The target is a DUF2914 domain-containing protein from the bacterial family Idiomarinaceae, possibly a single domain of it. Its sequence: MRHCLTIAITAWLLLFTGNAFAQDTFDDSVARAQLTSAVENHEPVDKLEHVVVTEPVAQVAFFTEIVGRPDSKIQHLWFYQNKLMAEVNLTIGSGRWRTYSSKKIRHDWTGNWRVLVVDNQQNILAEHPFEVVAGSQQ

The binder is a 116-residue nanobody, starting from: EVQLVESGGGLVQAGGSLRLFCAASGFTVSSYLMAWLRQAPGKRREWVALIFTDGSTFYADSVKDRFTISRDNAKNTVSLQMNSLKPEDTAIYFCARKGGSGGTLWGQGTQVTVSS

Structure prediction before any mutation:
């Protein structure tokens, strides 16, 4: 059984699954949250429901727009099958702030992923599950 | 309109060098994962080199230490320096943008021919 590694993350943070109808946000301070293939001019270029990997290492981004939290910090926590793969610290500079993190995804890392957005007290502000599947270059 | 145009292909002797260029228009190359791929006669298209948005790179084993992918953000171009060329490197070389709302964007390709 794979364990999720946590930095002061409690078990109840890891038990919150399957709430896709809540549109990936648990807190009003997250105005937008979406998986995207790229961020250009501070905006996501698309909205991905799944990731299809055709190259040996793909890249995907998780975009968030944060409101009402000037001069604060949040994190994007990337999980693969409940294992913490990346922890990205993001500084929120003003009352409406667009920010994102990117993740390199190896071709054989298919299956279930999620990104958690957490504040500096480890409260979950958003949760975004997604699936990675392998594709062909045709 | 978004577009990729490859150039710099040609005929070169084995052991020689060649530099390919990929000019992008309609989008910013540094915002996307960019790639070089190639297709030899009778073979499937295969990836050769990747350059990520943070500037890090990844290479196929067959070209590692011989080829170098790079990016010029001011000119909005991606390049492939090919050294120590072998006849097996003979192919049409394609530049690609991975991602974007329309999926992978391809150039037309540029022919590289390595003679014995």
């Amino acid at each position: 059984m794979r364990h999720c590694l946590t930095i002061a993350i409690t078990a109840w943070l890891l038990l919150f699954t399957g709430n896709a109808f809540a549109q990936d946000t648990f807190d009003d301070s997250v105005a937008r949250a979406q998986l995207t293939s790229a961020v250009e001019n501070h905006e996501p270029v698309d909205k991905l429901e799944h990731v299809v990997v055709t190259e040996p290492v793909a890249q995907v981004a998780f975009f968030t727009e944060i409101v009402g939290r000037p001069d604060s910090k949040i994190q994007h926590l990337w999980f693969y099958q409940n294992k913490l793969m990346a922890e990205v610290n993001l500084t929120i500079g003003s009352g409406r702030w667009r920010t994102y993190s990117s993740k390199k995804i190896r071709h054989d890392w298919t299956g279930n992923w999620r990104v958690l957005v957490v504040d500096n007290q480890q409260n979950i502000l958003a949760e975004h599950p997604f699936e990675v599947v392998a594709g062909s270059q045709q | 309109e978004v577009q990729l145009v490859e150039s710099g292909g040609g005929l070169v002797q084995a052991g020689g060098s060649l530099r390919l260029f990929c000019a992008a228009s309609g989008f910013t190359v540094s915002s996307y994962l960019m790639a070089w791929l190639r297709q030899a006669p009778g073979k499937r298209r295969e990836w050769v080199a990747l350059i990520f948005t943070d500037g890090s790179t990844f290479y196929a084993d067959s070209v590692k230490d011989r080829f170098t992918i790079s990016r010029d953000n001011a000119k909005n171009t991606v390049s492939l320096q090919m050294n120590s060329l072998k006849p097996e490197d003979t192919a049409i070389y394609f530049c690609a943008r991975k991602g974007g709302s329309g999926g992978t964007l391809w150039g037309q390709g540029t022919q590289v021919t390595v003679s014995s």

The site combines loops, around target Ser37 to Val45 and Thr54 to Pro56, with strands carrying Val52, Gln59 and Lys104. Numbering is sequential along each chain rather than following an antibody scheme. All structures and binding outcomes here are computed, not measured. Each trial edits the best binder so far, called the parent.

## Trial 1: Position 54

Is binding lost with Asp54→Tyr in CDR2?

Result: Yes, predicted binding declines sharply. Asp54 forms a salt bridge with target Lys104, whereas the variant has no reliable pose. A bulky, neutral ring probably cannot replace that charge pairing.

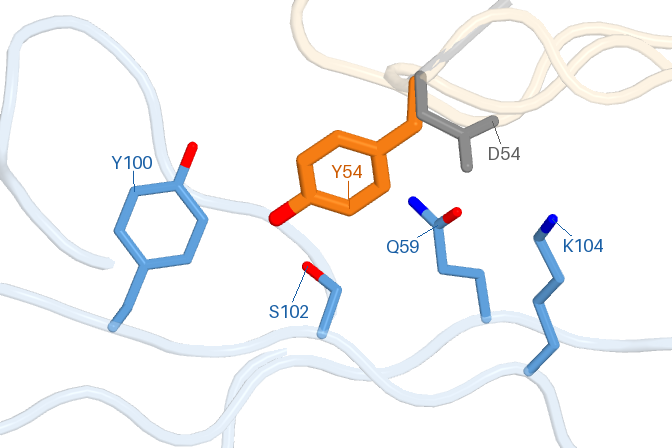
Asp54→Tyr overlaid on the parent's pose near target Gln59 and Lys104, with the old side chain gray, the new one orange and target residues blue. The close-ups each come from a single predicted structure, whose polar contacts are dashed; the description keeps to bonds found in a majority of the models.

## Trial 2: Position 99

Should I expect Gly99→Ser in CDR3 to bind better or worse than the parent?

Result: Better; predicted binding improves. Glycine only grazes target Ser37, while serine hydrogen-bonds to it. Binder Gly100 also gains a backbone-to-backbone hydrogen bond with target Val52, Leu33 packs against target Gln59, and Lys98 against target Glu55. The loop may be seated better overall. Ser99 joins the parent.

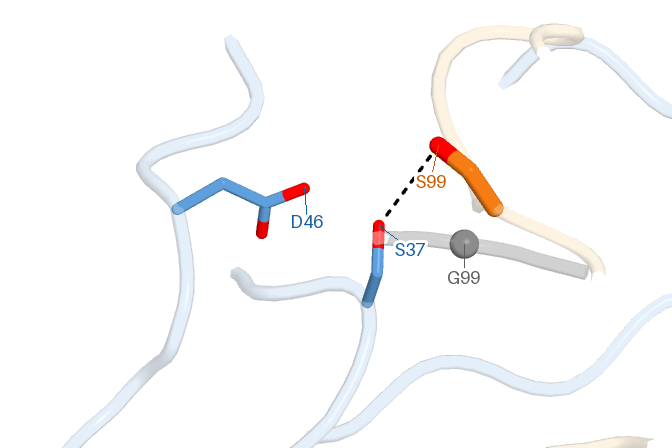
Gly99→Ser beside target Ser37 and Asp46.

## Trial 3: Position 52

What is the call on Phe52→Ala in CDR2: keep, cut or indifferent?

Result: Cut; modelled binding worsens greatly. The phenyl ring lies against target Val57, Gln59 and Lys104. Alanine is presumably too small to cover that surface, and no dependable pose emerges.

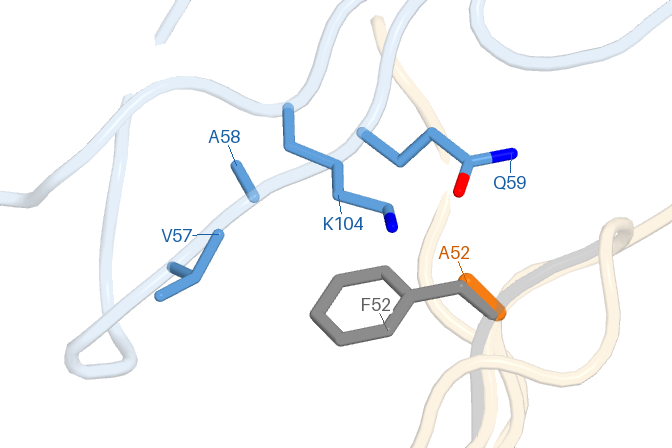
Phe52→Ala overlaid on the parent's pose, with target Val57, Gln59 and Lys104.

## Trial 4: Positions 32 and 56

Does pairing Tyr32→Leu in CDR1 with Ser56→Arg in CDR2 cost binding?

Result: Yes, expected binding falls steeply. In the parent, Tyr32 rests on target Ala38 and Val45 and hydrogen-bonds to Glu40, while Ser56 hydrogen-bonds to target Lys104. The variant cannot be placed with confidence. Leucine lacks the hydroxyl and arginine could repel the lysine, but the pair does not separate these effects.

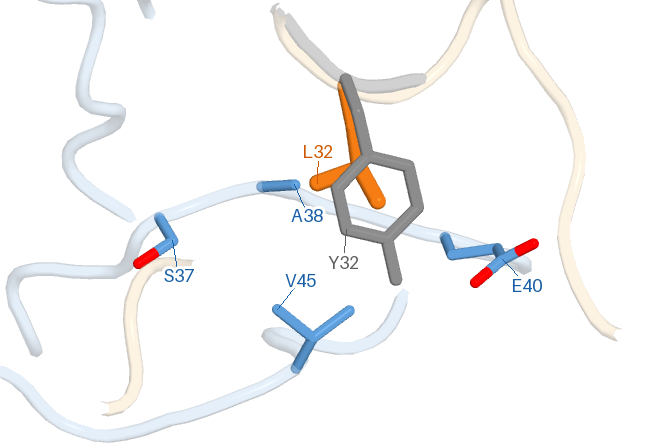
Tyr32→Leu overlaid on the parent's pose, with target Ala38, Glu40 and Val45.

## Trial 5: Position 52

Is Phe52→Glu a better or worse candidate than the parent?

Result: Worse; predicted binding drops heavily. The ring's packing against target Val57, Gln59 and Lys104 gives way to an uncertain pose. Although glutamate could in principle pair with the lysine, this result and the alanine one suggest a need for a broad nonpolar surface.

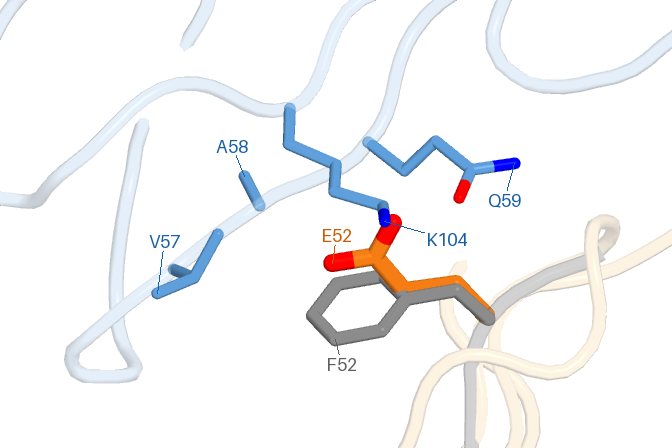
Phe52→Glu overlaid on the parent's pose, with target Val57, Gln59 and Lys104.

## Trial 6: Position 53

Keep, cut or indifferent on Thr53→His in CDR2?

Result: Keep; computed binding improves. Threonine packs against target Gln59 and hydrogen-bonds to it. Histidine retains the packing, and the hydrogen bond now involves backbone. Binder Ser99 loses its bond to target Ser37, and Lys98 its packing on target Glu55, so the contacts do not readily explain the gain. His53 is carried forward.

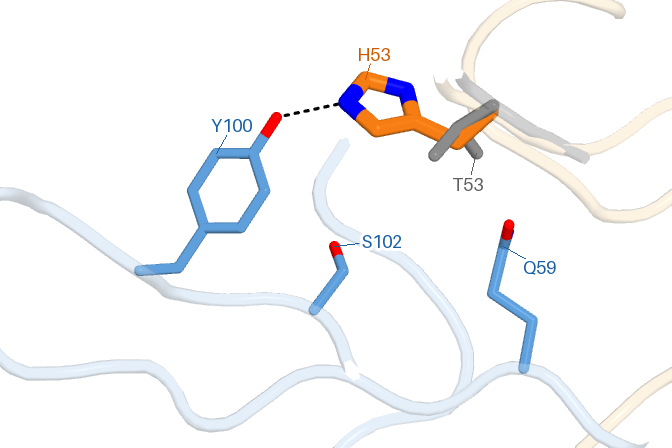
Thr53→His beside target Gln59, Tyr100 and Ser102.

## Trial 7: Positions 31 and 56

Is binding lost with Ser31→Phe in CDR1 together with Ser56→Glu?

Result: No, predicted binding is gained. Phe31 extends the serine's packing on target Glu40 to Val39. Glu56 replaces a hydrogen bond to target Lys104 with a salt bridge and packing. Binder His53 now packs against and hydrogen-bonds to target Ser102, and binder Gly102 bonds backbone to backbone with target Val52, though Thr28 gives up a hydrogen bond to target Glu40. Added nonpolar surface and charge pairing are both plausible causes, and neither is isolated. Both edits enter the parent.

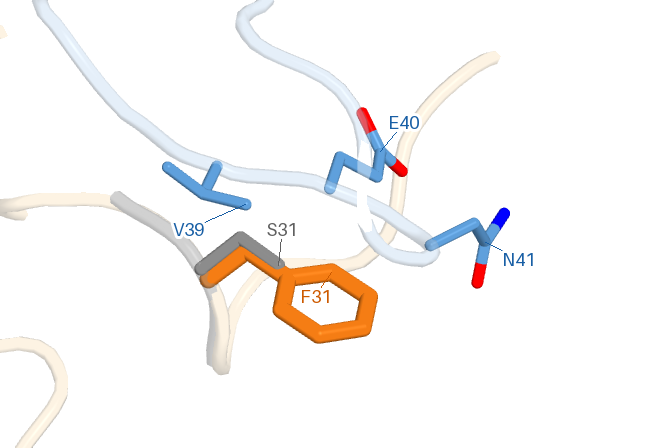
Ser31→Phe beside target Val39, Glu40 and Asn41.

## Trial 8: Position 98

Before ordering Lys98→Phe in CDR3, should I expect better or worse binding?

Result: Worse; modelled binding drops sharply. Lys98 hydrogen-bonds to target Thr54 and to the backbone of Thr54 and Glu55. A phenyl ring has no donor for such bonds, which may be why the variant finds no convincing pose.

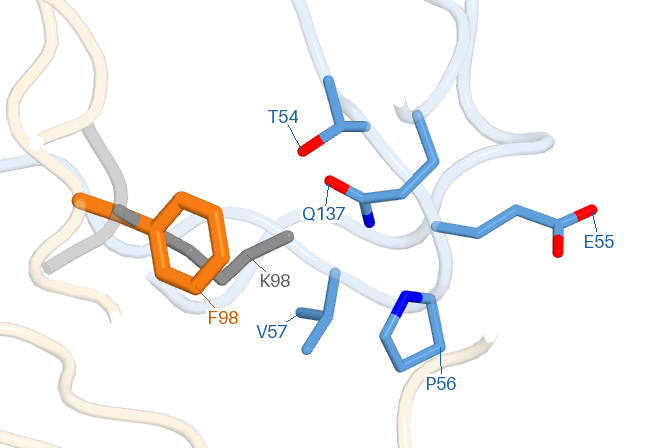
Lys98→Phe overlaid on the parent's pose, with target Thr54, Glu55 and Pro56.

## Trial 9: Position 31

What is the call on Phe31→Tyr?

Result: Indifferent; predicted binding is essentially flat. Tyrosine still lies against target Glu40 but trades packing on Val39 for a hydrogen bond to Asn41. The exchange appears roughly even, and the parent retains Phe31.

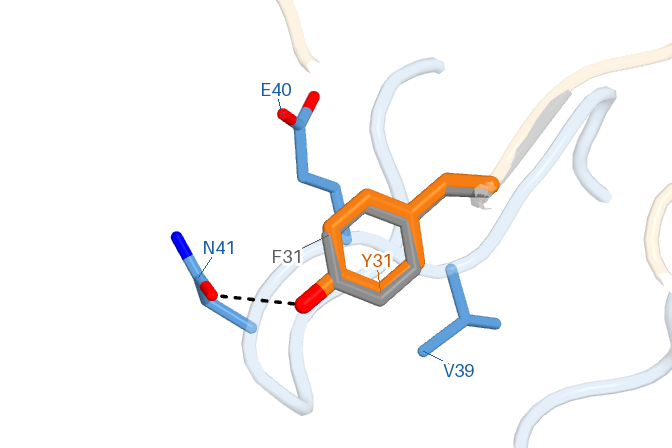
Phe31→Tyr beside target Val39, Glu40 and Asn41.

## Trial 10: Position 32

Is binding lost with Tyr32→Asn?

Result: Yes, computed binding declines greatly. Tyrosine packs against target Ala38, Glu40 and Val45 and hydrogen-bonds to Glu40. Asparagine merely brushes Ala38 and Glu40. Polarity alone seems insufficient without the ring's reach and surface.

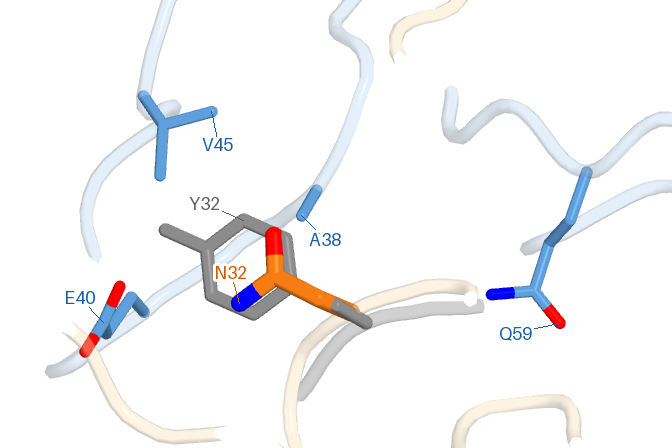
Tyr32→Asn beside target Ala38, Glu40 and Val45.

## Trial 11: Position 56

Would Glu56→Ile bind better or worse than the parent?

Result: Worse; predicted binding falls a long way. The salt bridge and packing with target Lys104 vanish, and the pose shifts, leaving isoleucine just skimming target Arg114. Binder Trp47, Leu50 and Lys98 lose contacts with target Glu55, Pro56 and the Thr54 backbone, respectively. A polar partner for Lys104 probably helps hold the binder in position.

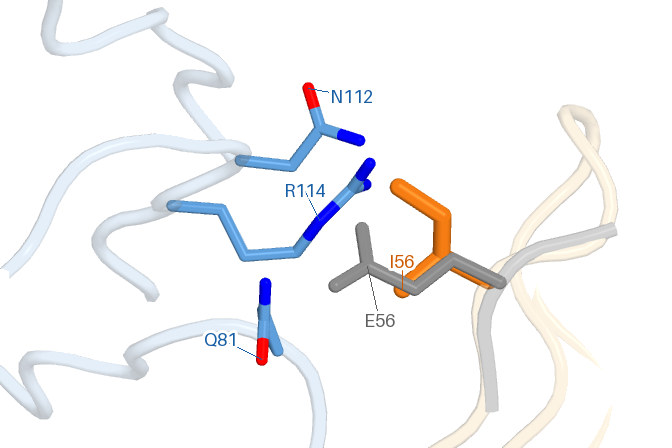
Glu56→Ile with the parent overlaid on the new pose, near target Gln81, Asn112 and Arg114.

## Trial 12: Position 101

Keep, cut or indifferent on Ser101→Asp in CDR3?

Result: Indifferent; expected binding stays about level. Both side chains make only glancing contact with target Ser37, Leu48 and Val52, so the added charge likely has little to act on. Ser101 stays.

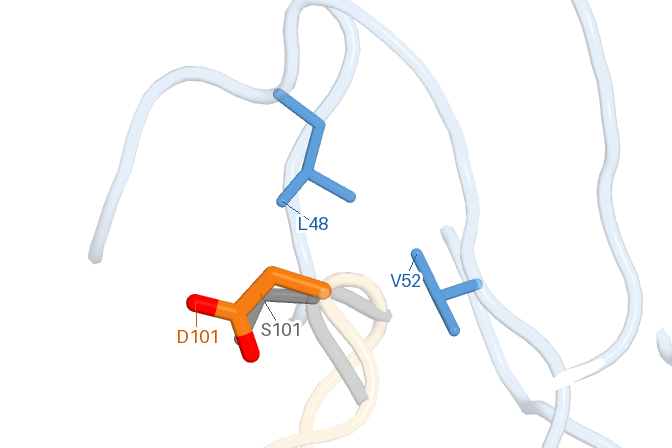
Ser101→Asp beside target Leu48 and Val52.

## Trial 13: Positions 31 and 98

Does combining Phe31→Ser with Lys98→Leu cost binding?

Result: Yes, modelled binding declines steeply. The edits remove the ring lying on target Val39 and Glu40 and the amine bonded to target Thr54 and Glu55, and no trustworthy pose remains. Earlier parents dock with Ser31, whereas Lys98→Phe alone leaves no reliable pose. That points toward the lysine, though this pair cannot prove it.

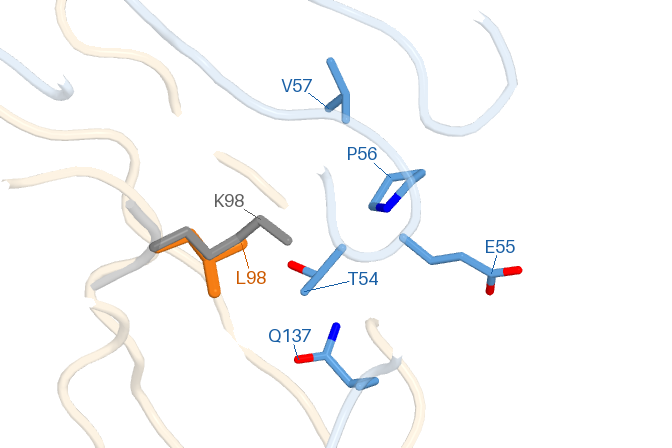
Lys98→Leu overlaid on the parent's pose, with target Thr54, Glu55 and Pro56.

## Trial 14: Position 102

Is Gly102→Ser in CDR3 likely to bind better or worse than the parent?

Result: Worse; predicted binding drops. Glycine's backbone bond to target Val52 disappears, and the serine makes no lasting contact. Binder Lys98 swaps its bonds to the target's Thr54 and Glu55 backbone for a salt bridge with Glu55, and Leu33 replaces Trp47 in packing on that glutamate. Glycine may permit a loop shape that serine disfavors.

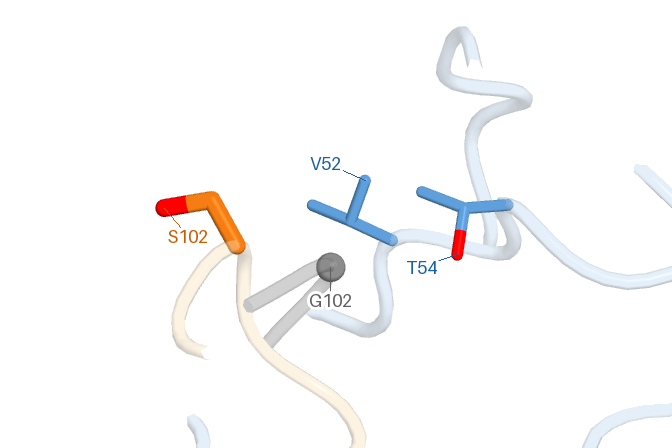
Gly102→Ser beside target Val52 and Thr54.

## Trial 15: Position 33

What is the call on Leu33→Phe in CDR1?

Result: Cut; computed binding worsens. Both residues pack against target Ala58 and Gln59, but with phenylalanine, binder Lys98 and Gly102 lose their bonds to the target's backbone. The larger ring may push CDR3 out of place.

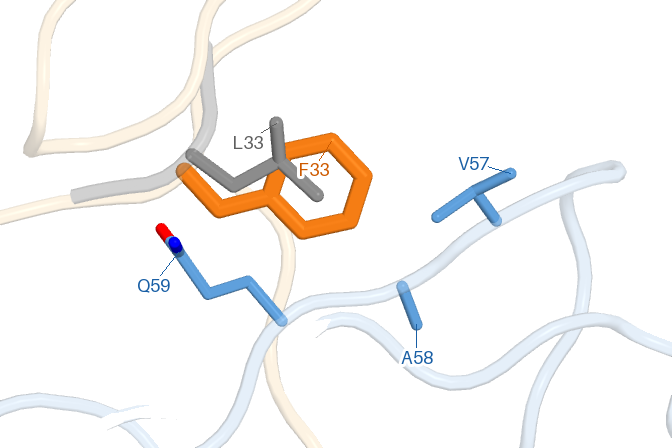
Leu33→Phe beside target Val57, Ala58 and Gln59.

## What this target wants

The best design comes from trial 7 and carries Ser31→Phe, Thr53→His, Ser56→Glu and Gly99→Ser. It is predicted to bind far better than the starting nanobody, with a confidently modelled interface.

Its sequence: EVQLVESGGGLVQAGGSLRLFCAASGFTVSFYLMAWLRQAPGKRREWVALIFHDGETFYADSVKDRFTISRDNAKNTVSLQMNSLKPEDTAIYFCARKSGSGGTLWGQGTQVTVSS

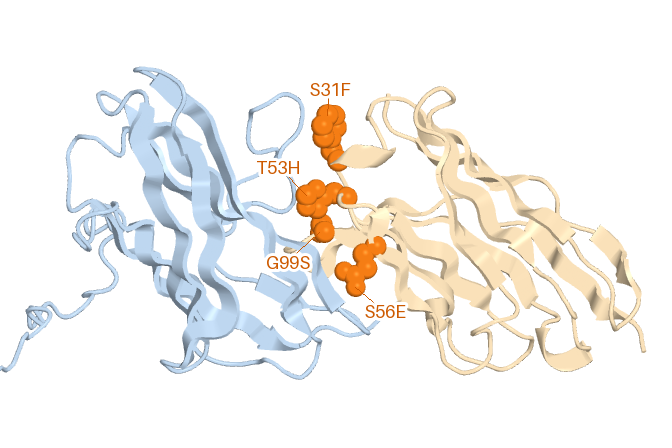
The final complex, with the target pale blue, the binder pale orange and side chains that differ from the start as orange spheres.

In CDR2, the predictions favor acidic residues at binder positions 54 and 56 around target Lys104, with Phe52 covering target Val57, Gln59 and Lys104. Histidine is preferred to threonine at 53, beside target Gln59 and Ser102.

In CDR1, they favor Tyr32, which combines packing with a hydrogen bond to target Glu40. Phenylalanine and tyrosine serve about equally at 31, while 33 suits leucine better than a larger ring.

In CDR3, they favor Lys98 as a donor to target Thr54 and Glu55, and a loop whose Gly100 and Gly102 meet the backbone of target Val52. Serine is preferred to glycine at 99, although its hydrogen bond does not persist, and 101 accepts serine or aspartate.

The changes to avoid, by these predictions, are removing the rings at binder positions 32 and 52, putting hydrophobic residues at 54, 56 or 98, and adding bulk at 33 or 102.